Designing a nanobody against a PRC-barrel protein

The surface this nanobody covers lies on a PRC-barrel domain-containing protein from Thermotogota. It combines a charged loop, a second loop, the edge of a strand and helical segments bearing hydrophobic side chains. All structures and binding effects described here come from calculation, not experiment.

Target sequence: METRLRWGAKVISSDGKNLGRLTRVVVHPVNNEVTHIVIEKGMFNRKAKLVPINSIYFAAPDEIRLRVKASEVEKLQDFEEIYFITGEGAEGRVTPVYWLRPVGDYAELYPLPSFSVSSNISEDSTAIEPGALIITAEDKEAGRVRSILLDETGHITHLVIEISSQGKKKEKLLPIDWVTEIEQSSVKVSASYIMLEKLPDKDE

Starting nanobody: QVQLQESGGGLVQPGGSLRLSCAASGTIDPIKFMGWYRQAPGKERELVASISIGGSAIYAESVEGRFTISRDNVKNTLYLQMNSLKPEDTAMYYCRDLKDNSWGQGTQVTVSS

In silico complex, binder last:
Amino acid sequence: METRLRWGAKVISSDGKNLGRLTRVVVHPVNNEVTHIVIEKGMFNRKAKLVPINSIYFAAPDEIRLRVKASEVEKLQDFEEIYFITGEGAEGRVTPVYWLRPVGDYAELYPLPSFSVSSNISEDSTAIEPGALIITAEDKEAGRVRSILLDETGHITHLVIEISSQGKKKEKLLPIDWVTEIEQSSVKVSASYIMLEKLPDKDE
Amino acid sequence: QVQLQESGGGLVQPGGSLRLSCAASGTIDPIKFMGWYRQAPGKERELVASISIGGSAIYAESVEGRFTISRDNVKNTLYLQMNSLKPEDTAMYYCRDLKDNSWGQGTQVTVSS
Repeated sequence: METRLRWGAKVISSDGKNLGRLTRVVVHPVNNEVTHIVIEKGMFNRKAKLVPINSIYFAAPDEIRLRVKASEVEKLQDFEEIYFITGEGAEGRVTPVYWLRPVGDYAELYPLPSFSVSSNISEDSTAIEPGALIITAEDKEAGRVRSILLDETGHITHLVIEISSQGKKKEKLLPIDWVTEIEQSSVKVSASYIMLEKLPDKDE
Repeated sequence: QVQLQESGGGLVQPGGSLRLSCAASGTIDPIKFMGWYRQAPGKERELVASISIGGSAIYAESVEGRFTISRDNVKNTLYLQMNSLKPEDTAMYYCRDLKDNSWGQGTQVTVSS
């Protein structure tokens, strides 16, 4: 059974609660395995959650249904964490930051705590952003990734890409064998733009 | 530090054949994706053919049926068999490691009437 992960799809818990939308897909680029999805519910209330791919019950283009309750999703690891660095200096290449505070007619330098942001995915994985750019074998921009097709073992079989052809946007089925590199914001392919135009349409 | 060396170019009459080779050095692992490109005077460099380590090949429409890309994974060598050559095939031909963005120096192919 083929699974389709579309960025922006609504994610619904097993108890029917709206958990937000798919914003990233976490991939091992070496073997093209999808391990997690990242979901976010608005920018105001909460951090992005890492959801293991095996928590997906089914996936349709506009909706992903999980086999876990909303309360279980709340316990999952966040996609990013903030570290606060205190002390004399950043041996990890973070330097103290200072800010000015008014003191009467003067300003004084006060050290601020330094911080960094890191993701909670493995070092050999990539979290693909929405609308990742397709780069052709001639190093030209050709379109954007819109969804990912997986086999039953969680490995990518195709990317659904959107390219402009004769003034119209069309979705094309790009075989994973044509993908040379996957990065957060771009996907490089072994084909030219013209070769991409000749791929089968997703919607026939 | 992959280094690529093309050979096999030359002067040929229309309808003739040439076989280009690209030897890779500076790595012991097979290169995952390789390609042949060409650049005619005053034109942009264009993809002619690419091939994956598993042998899946893609061709430009202008050469399909006439050119064959192949590779020897043990020697880390890429080939381009060019048959039924036309004057419009005249160009400098380049080998590329598509993952590391490494290029060879090129070999000239000239098809003269």

Numbering is sequential along each chain, with no antibody scheme. At the start, the binder's framework residues Tyr37, Glu44 and Leu47, together with Arg96 of CDR3, meet the target loop from Ala137 to Lys140. Its CDR1 and CDR2 cover target residues Trp178 to Thr180, Ser190 and Met195, and its Glu61 forms a salt bridge with the target's Lys198. Each trial is compared with the baseline, the best design so far.

What happens when the first trial combines G54S and L98I? The binder's Gly54, in CDR2, has no lasting contact, while Leu98, in CDR3, rests against the target's Ser190. The variant is predicted to bind worse. It has no reliable placement on the target, so neither mutation can be singled out.

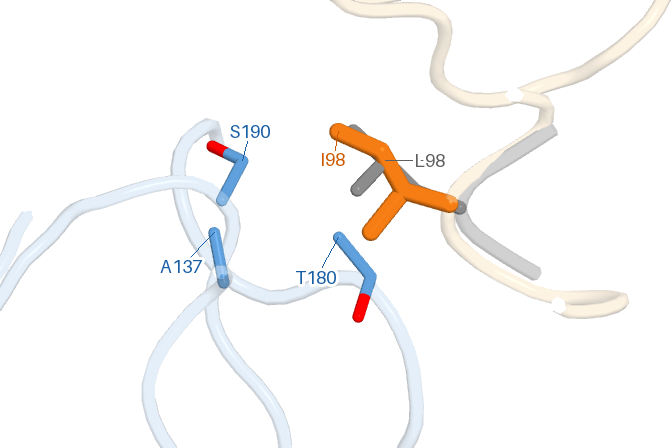
L98I near target residues Ala137, Thr180 and Ser190, with the old side chain gray, the new one orange and the target's residues blue. Here and below, any dashes link polar atoms that lie close in one sampled model; the text goes by what most predictions agree on, which may be fewer bonds.

Can arginine replace aromatic rings, as in F33R with Y59R? The binder's Phe33, in CDR1, lies against the target's Val179 and Thr180, and Tyr59, in CDR2, grazes Met195. The modelled interaction gets much weaker, and no dependable pose emerges. Charges may suit these largely nonpolar contacts poorly.

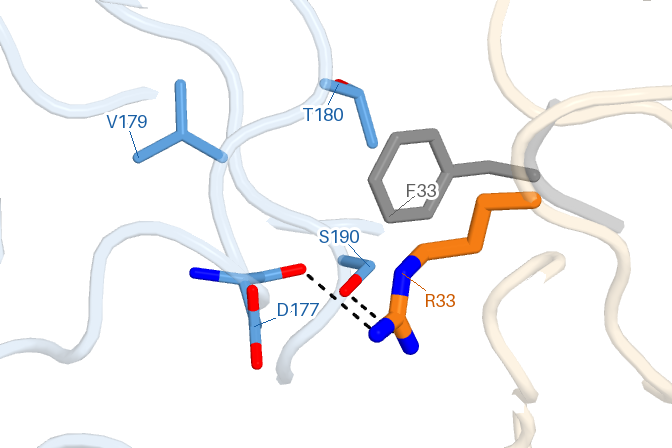
F33R with target residues Asp177, Val179, Thr180 and Ser190.

How about F33H, S50A and L98I together? Besides changing Phe33 over Val179 and Thr180 and Leu98 over Ser190, this trial alters the binder's Ser50, a CDR2 residue hydrogen-bonded to the target's Ser190 backbone. The combination is far inferior by the score, and its position is uncertain. Alanine lacks serine's hydroxyl and histidine is more polar than phenylalanine, and either could contribute.

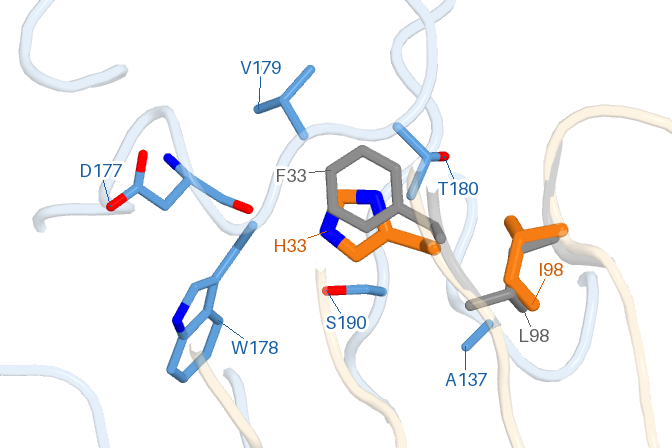
F33H and L98I laid onto the earlier design's pose, near target residues Ala137, Val179, Thr180 and Ser190.

What does Y59F do alone? The binder's Tyr59 only brushes the target's Met195, and the mutation removes its hydroxyl. This is predicted to be harmful. Phe59 brushes Met195 just as lightly, so the contacts leave the loss unexplained.

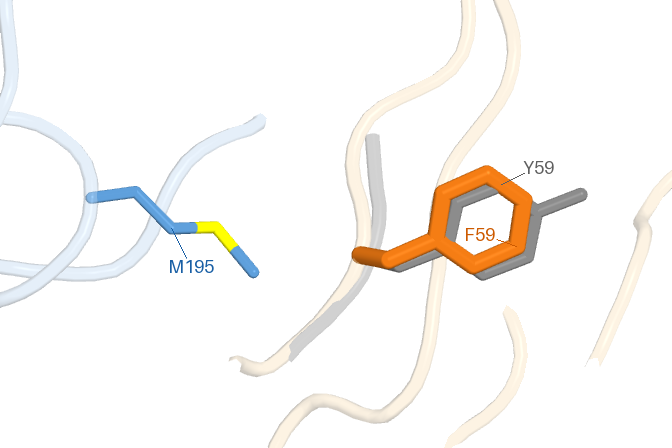
Y59F beside the target's Met195.

And L98I alone? The binder's Leu98 leans on the target's Ser190, and isoleucine moves the branch closer to the backbone. The modelled interaction gets weaker. Ile98 gives up that packing and makes a backbone hydrogen bond to the target's Lys188, while the binder's Arg96 comes close to the same lysine. Repulsion between these positive charges may outweigh the new bond.

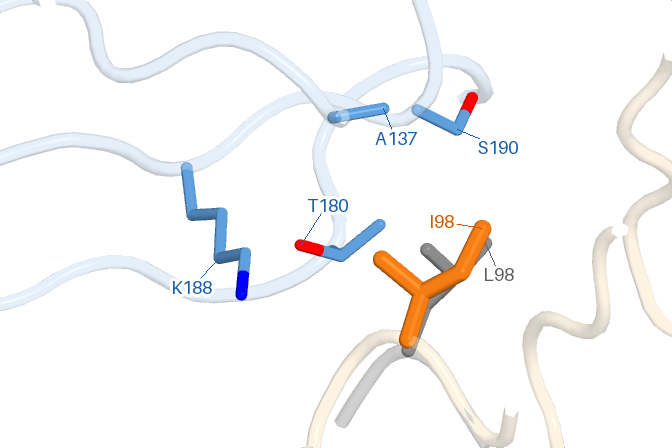
L98I with target residues Ala137, Thr180, Lys188 and Ser190.

What comes of D29S, M34L and D100G? The binder's Asp29 and Met34 in CDR1 and Asp100 in CDR3 have no persistent contact with the target. The variant is predicted to bind better and becomes the baseline, carrying all three mutations forward. The replacements make no lasting contact either. Altered loop shape or less negative charge near an acidic target might help, but no mutation is isolated.

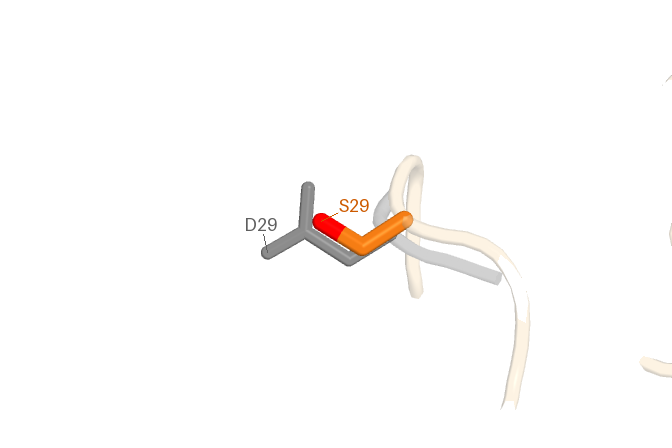
D29S, with no target residue near enough to draw.

Next, how do I58T, Y59F and R96L fare? The binder's Ile58, in CDR2, nestles against the target's Trp178, Ser190, Ala191 and Met195, and Tyr59 skims Met195. Arg96 hydrogen-bonds to the Ala137 backbone and forms a salt bridge with Asp139. Predicted binding is much worse, with no trustworthy pose. Leucine cannot supply arginine's polar interactions, and threonine offers less hydrophobic surface, so there are several possible causes.

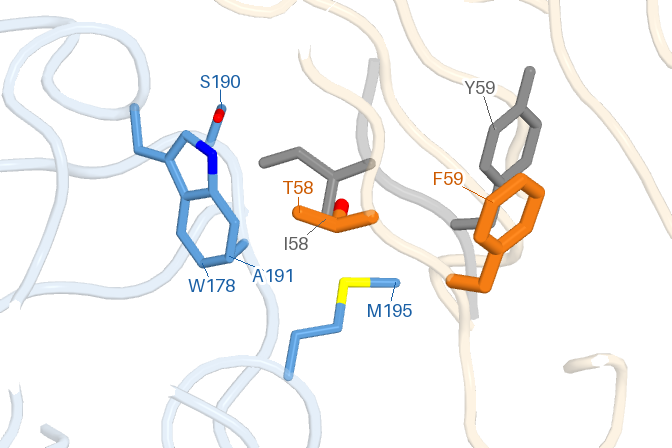
I58T and Y59F beside target residues Trp178, Ser190, Ala191 and Met195.

What if F33K is paired with R96H? The binder's Phe33 covers the target's Val179 and Thr180, and Arg96 holds Ala137 and Asp139. By the score, the pair is greatly inferior, and the complex is poorly defined. Histidine is shorter than arginine and mostly neutral, so it probably pairs badly with Asp139, while lysine lacks a flat packing face.

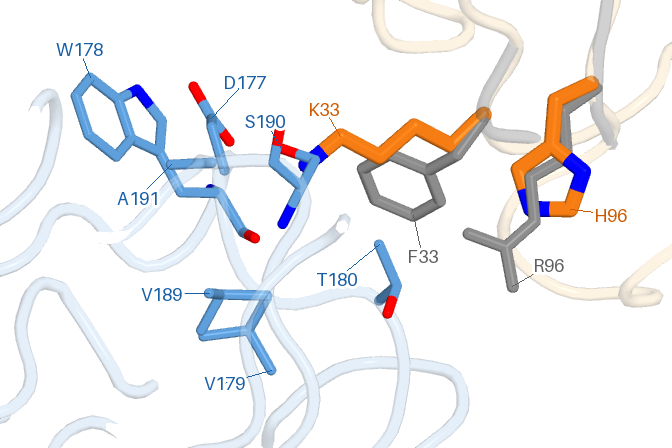
F33K and R96H laid onto the earlier design's pose, with target residues including Asp177, Val179, Thr180 and Ser190.

Where does K99T lead? The binder's Lys99, in CDR3, makes only glancing contact with the target's Thr180 and Glu181. The mutation is predicted to be very harmful. Thr99 has no steady contact, the binder's Leu98 shifts from Ser190 to Ala137, and Phe33 picks up Ser190. Lysine may have offered attraction to Glu181 or helped position the loop.

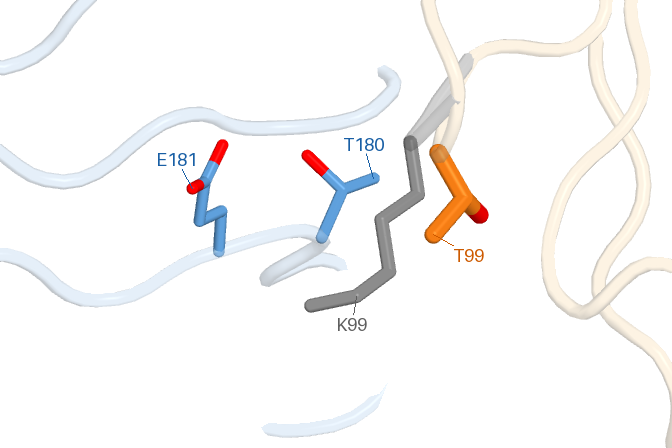
K99T near target residues Thr180 and Glu181.

How does the interface respond to F33K, I58N and K99H? The binder's Phe33 sits on the target's Val179 and Thr180, Ile58 on the patch around Trp178 and Met195, and Lys99 at the edge of Thr180 and Glu181. The modelled interaction becomes far weaker, with no settled arrangement. Making hydrophobic contacts polar and giving up the charge near Glu181 could each play a part.

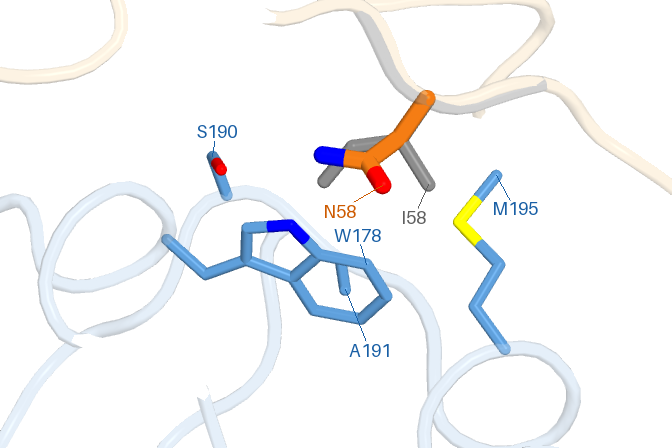
I58N laid onto the earlier design's pose, beside target residues Trp178, Ser190, Ala191 and Met195.

What does a large ring do in G100Y? The binder's Gly100 has no regular contact with the target. With tyrosine, the design is predicted to bind worse. Tyr100 finds no partner either, so any explanation is indirect: CDR3 may benefit from glycine's backbone freedom.

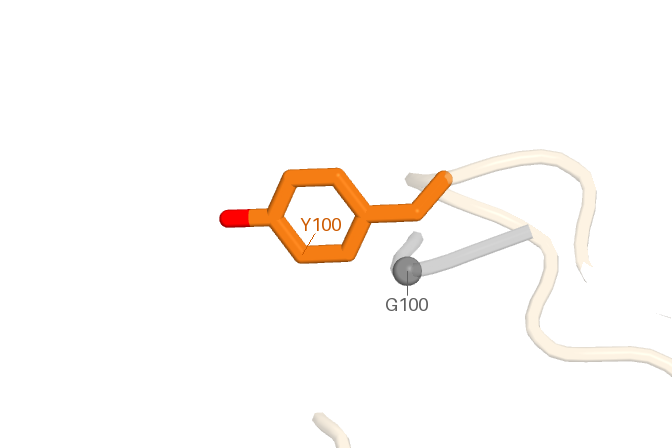
G100Y, with no target residue within drawing range.

What about I58W with L98H? The binder's Ile58 contacts the target's Trp178, Ser190, Ala191 and Met195, and Leu98 contacts Ser190. These mutations are predicted to be strongly harmful, and the binder has no convincing placement. Tryptophan may be too bulky here, though the histidine could also be responsible.

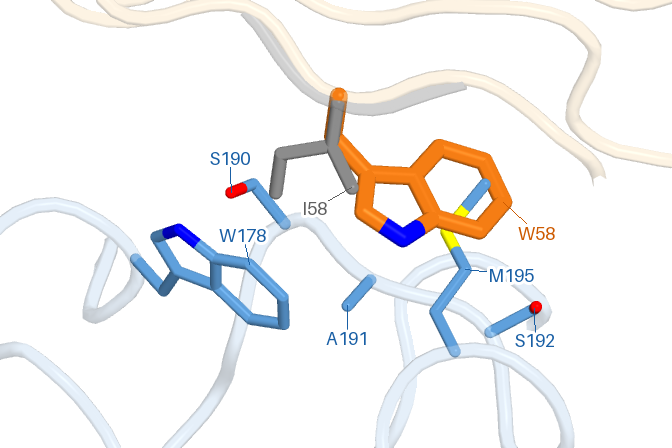
I58W laid onto the earlier design's pose, among target residues Trp178, Ser190, Ala191, Ser192 and Met195.

What happens with proline, in I58P? The residue replaced is again the binder's Ile58, lying across the target's Trp178, Ser190, Ala191 and Met195. The modelled interaction gets stronger, and this variant becomes the baseline. Pro58 keeps Trp178 and Met195, and the binder's Ser56 gains a hydrogen bond to Trp178, although its Leu47 stops packing against Ala137. A compact, nonpolar ring probably suits this patch and may hold CDR2 in a shape that allows the new bond.

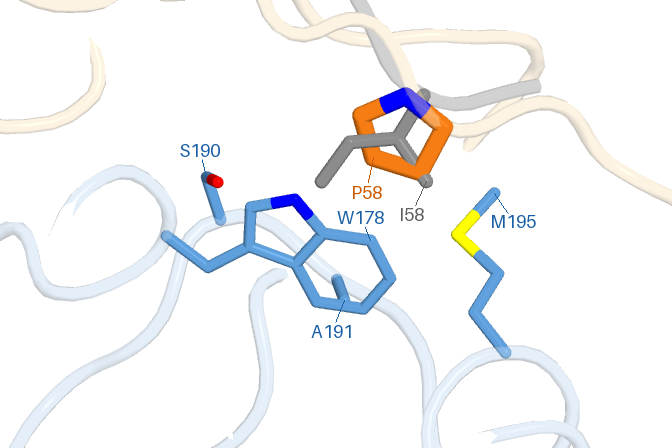
I58P with target residues Trp178, Ser190, Ala191 and Met195.

What results from F33M, S52A and R96G? The binder's Phe33 meets the target's Val179 and Thr180, Ser52 in CDR2 just reaches Asp177, and Arg96 binds Ala137 and Asp139. The variant is predicted to bind far worse and cannot be placed reliably. Methionine remains hydrophobic, but glycine removes the arginine side chain entirely, a plausible though unisolated cause.

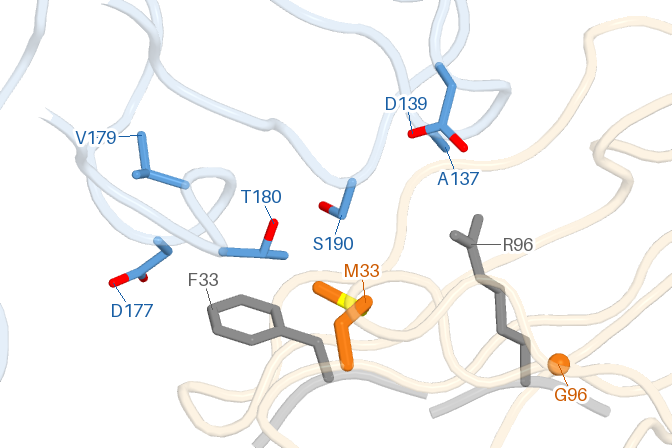
F33M and R96G near target residues Ala137, Asp139, Val179 and Thr180.

And what of L34W with L98I? The binder's Leu34 has no sustained target contact, while Leu98 packs against Ser190. This pair is superior by the score and joins the baseline. Trp34 makes no steady contact, Ile98 packs against both Ala137 and Ser190, and the binder's Glu61 loses its salt bridge to Lys198. L98I alone was predicted to be harmful in the starting design, so its effect may depend on context. Trp34 or the earlier mutations might reposition CDR3, or Trp34 might supply the gain itself.

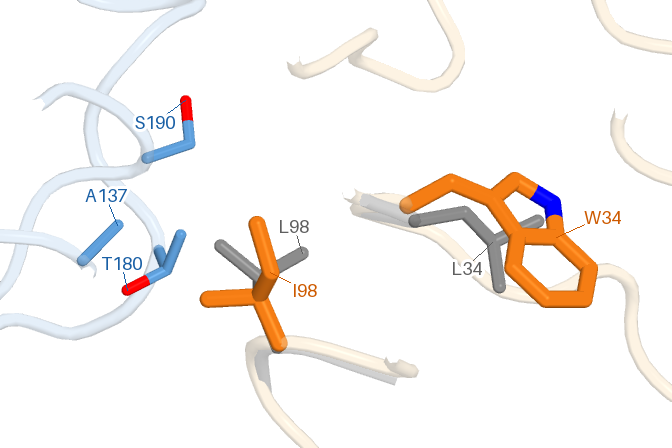
L98I and L34W, with target residues Ala137, Thr180 and Ser190.

This variant is the best overall, carrying D29S, M34W, I58P, L98I and D100G relative to the start. It is predicted to bind far better than the starting design, with a confidently modelled interface in which the binder's Glu64 now pairs with Lys198.

Final nanobody: QVQLQESGGGLVQPGGSLRLSCAASGTISPIKFWGWYRQAPGKERELVASISIGGSAPYAESVEGRFTISRDNVKNTLYLQMNSLKPEDTAMYYCRDIKGNSWGQGTQVTVSS

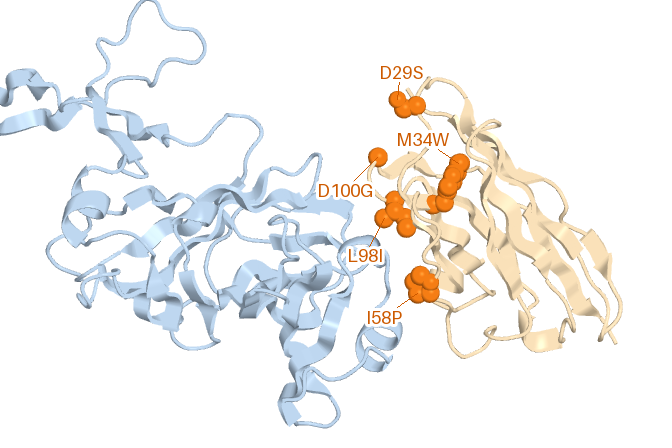
The final complex, with the target pale blue, the binder pale orange and side chains that differ from the start as orange spheres.

So what does this target want? At its charged loop, the predictions favor keeping the binder's Arg96 for Asp139 and the Ala137 backbone, Glu44 for Lys140, and Tyr37 and Leu47 for packing and backbone hydrogen bonds. They favor Phe33 over Val179 and Thr180, and Ser50 at the Ser190 backbone. Arg96, Phe33 and Ser50 were changed only in combinations, and those framework residues never, so their individual importance is inferred.

At the target's Trp178 and Met195, the predictions favor a compact nonpolar residue, Pro58, with Ser56 hydrogen-bonding nearby. Binder position 98 suits an aliphatic side chain against Ser190, and an acidic residue complements Lys198. Tyr59, Lys99 and Gly100 are worth keeping despite little or no contact. The likely things to avoid are polar or charged replacements at 33, polar or bulky ones at 58, loss of Arg96, and shifts that bring that arginine toward the target's Lys188.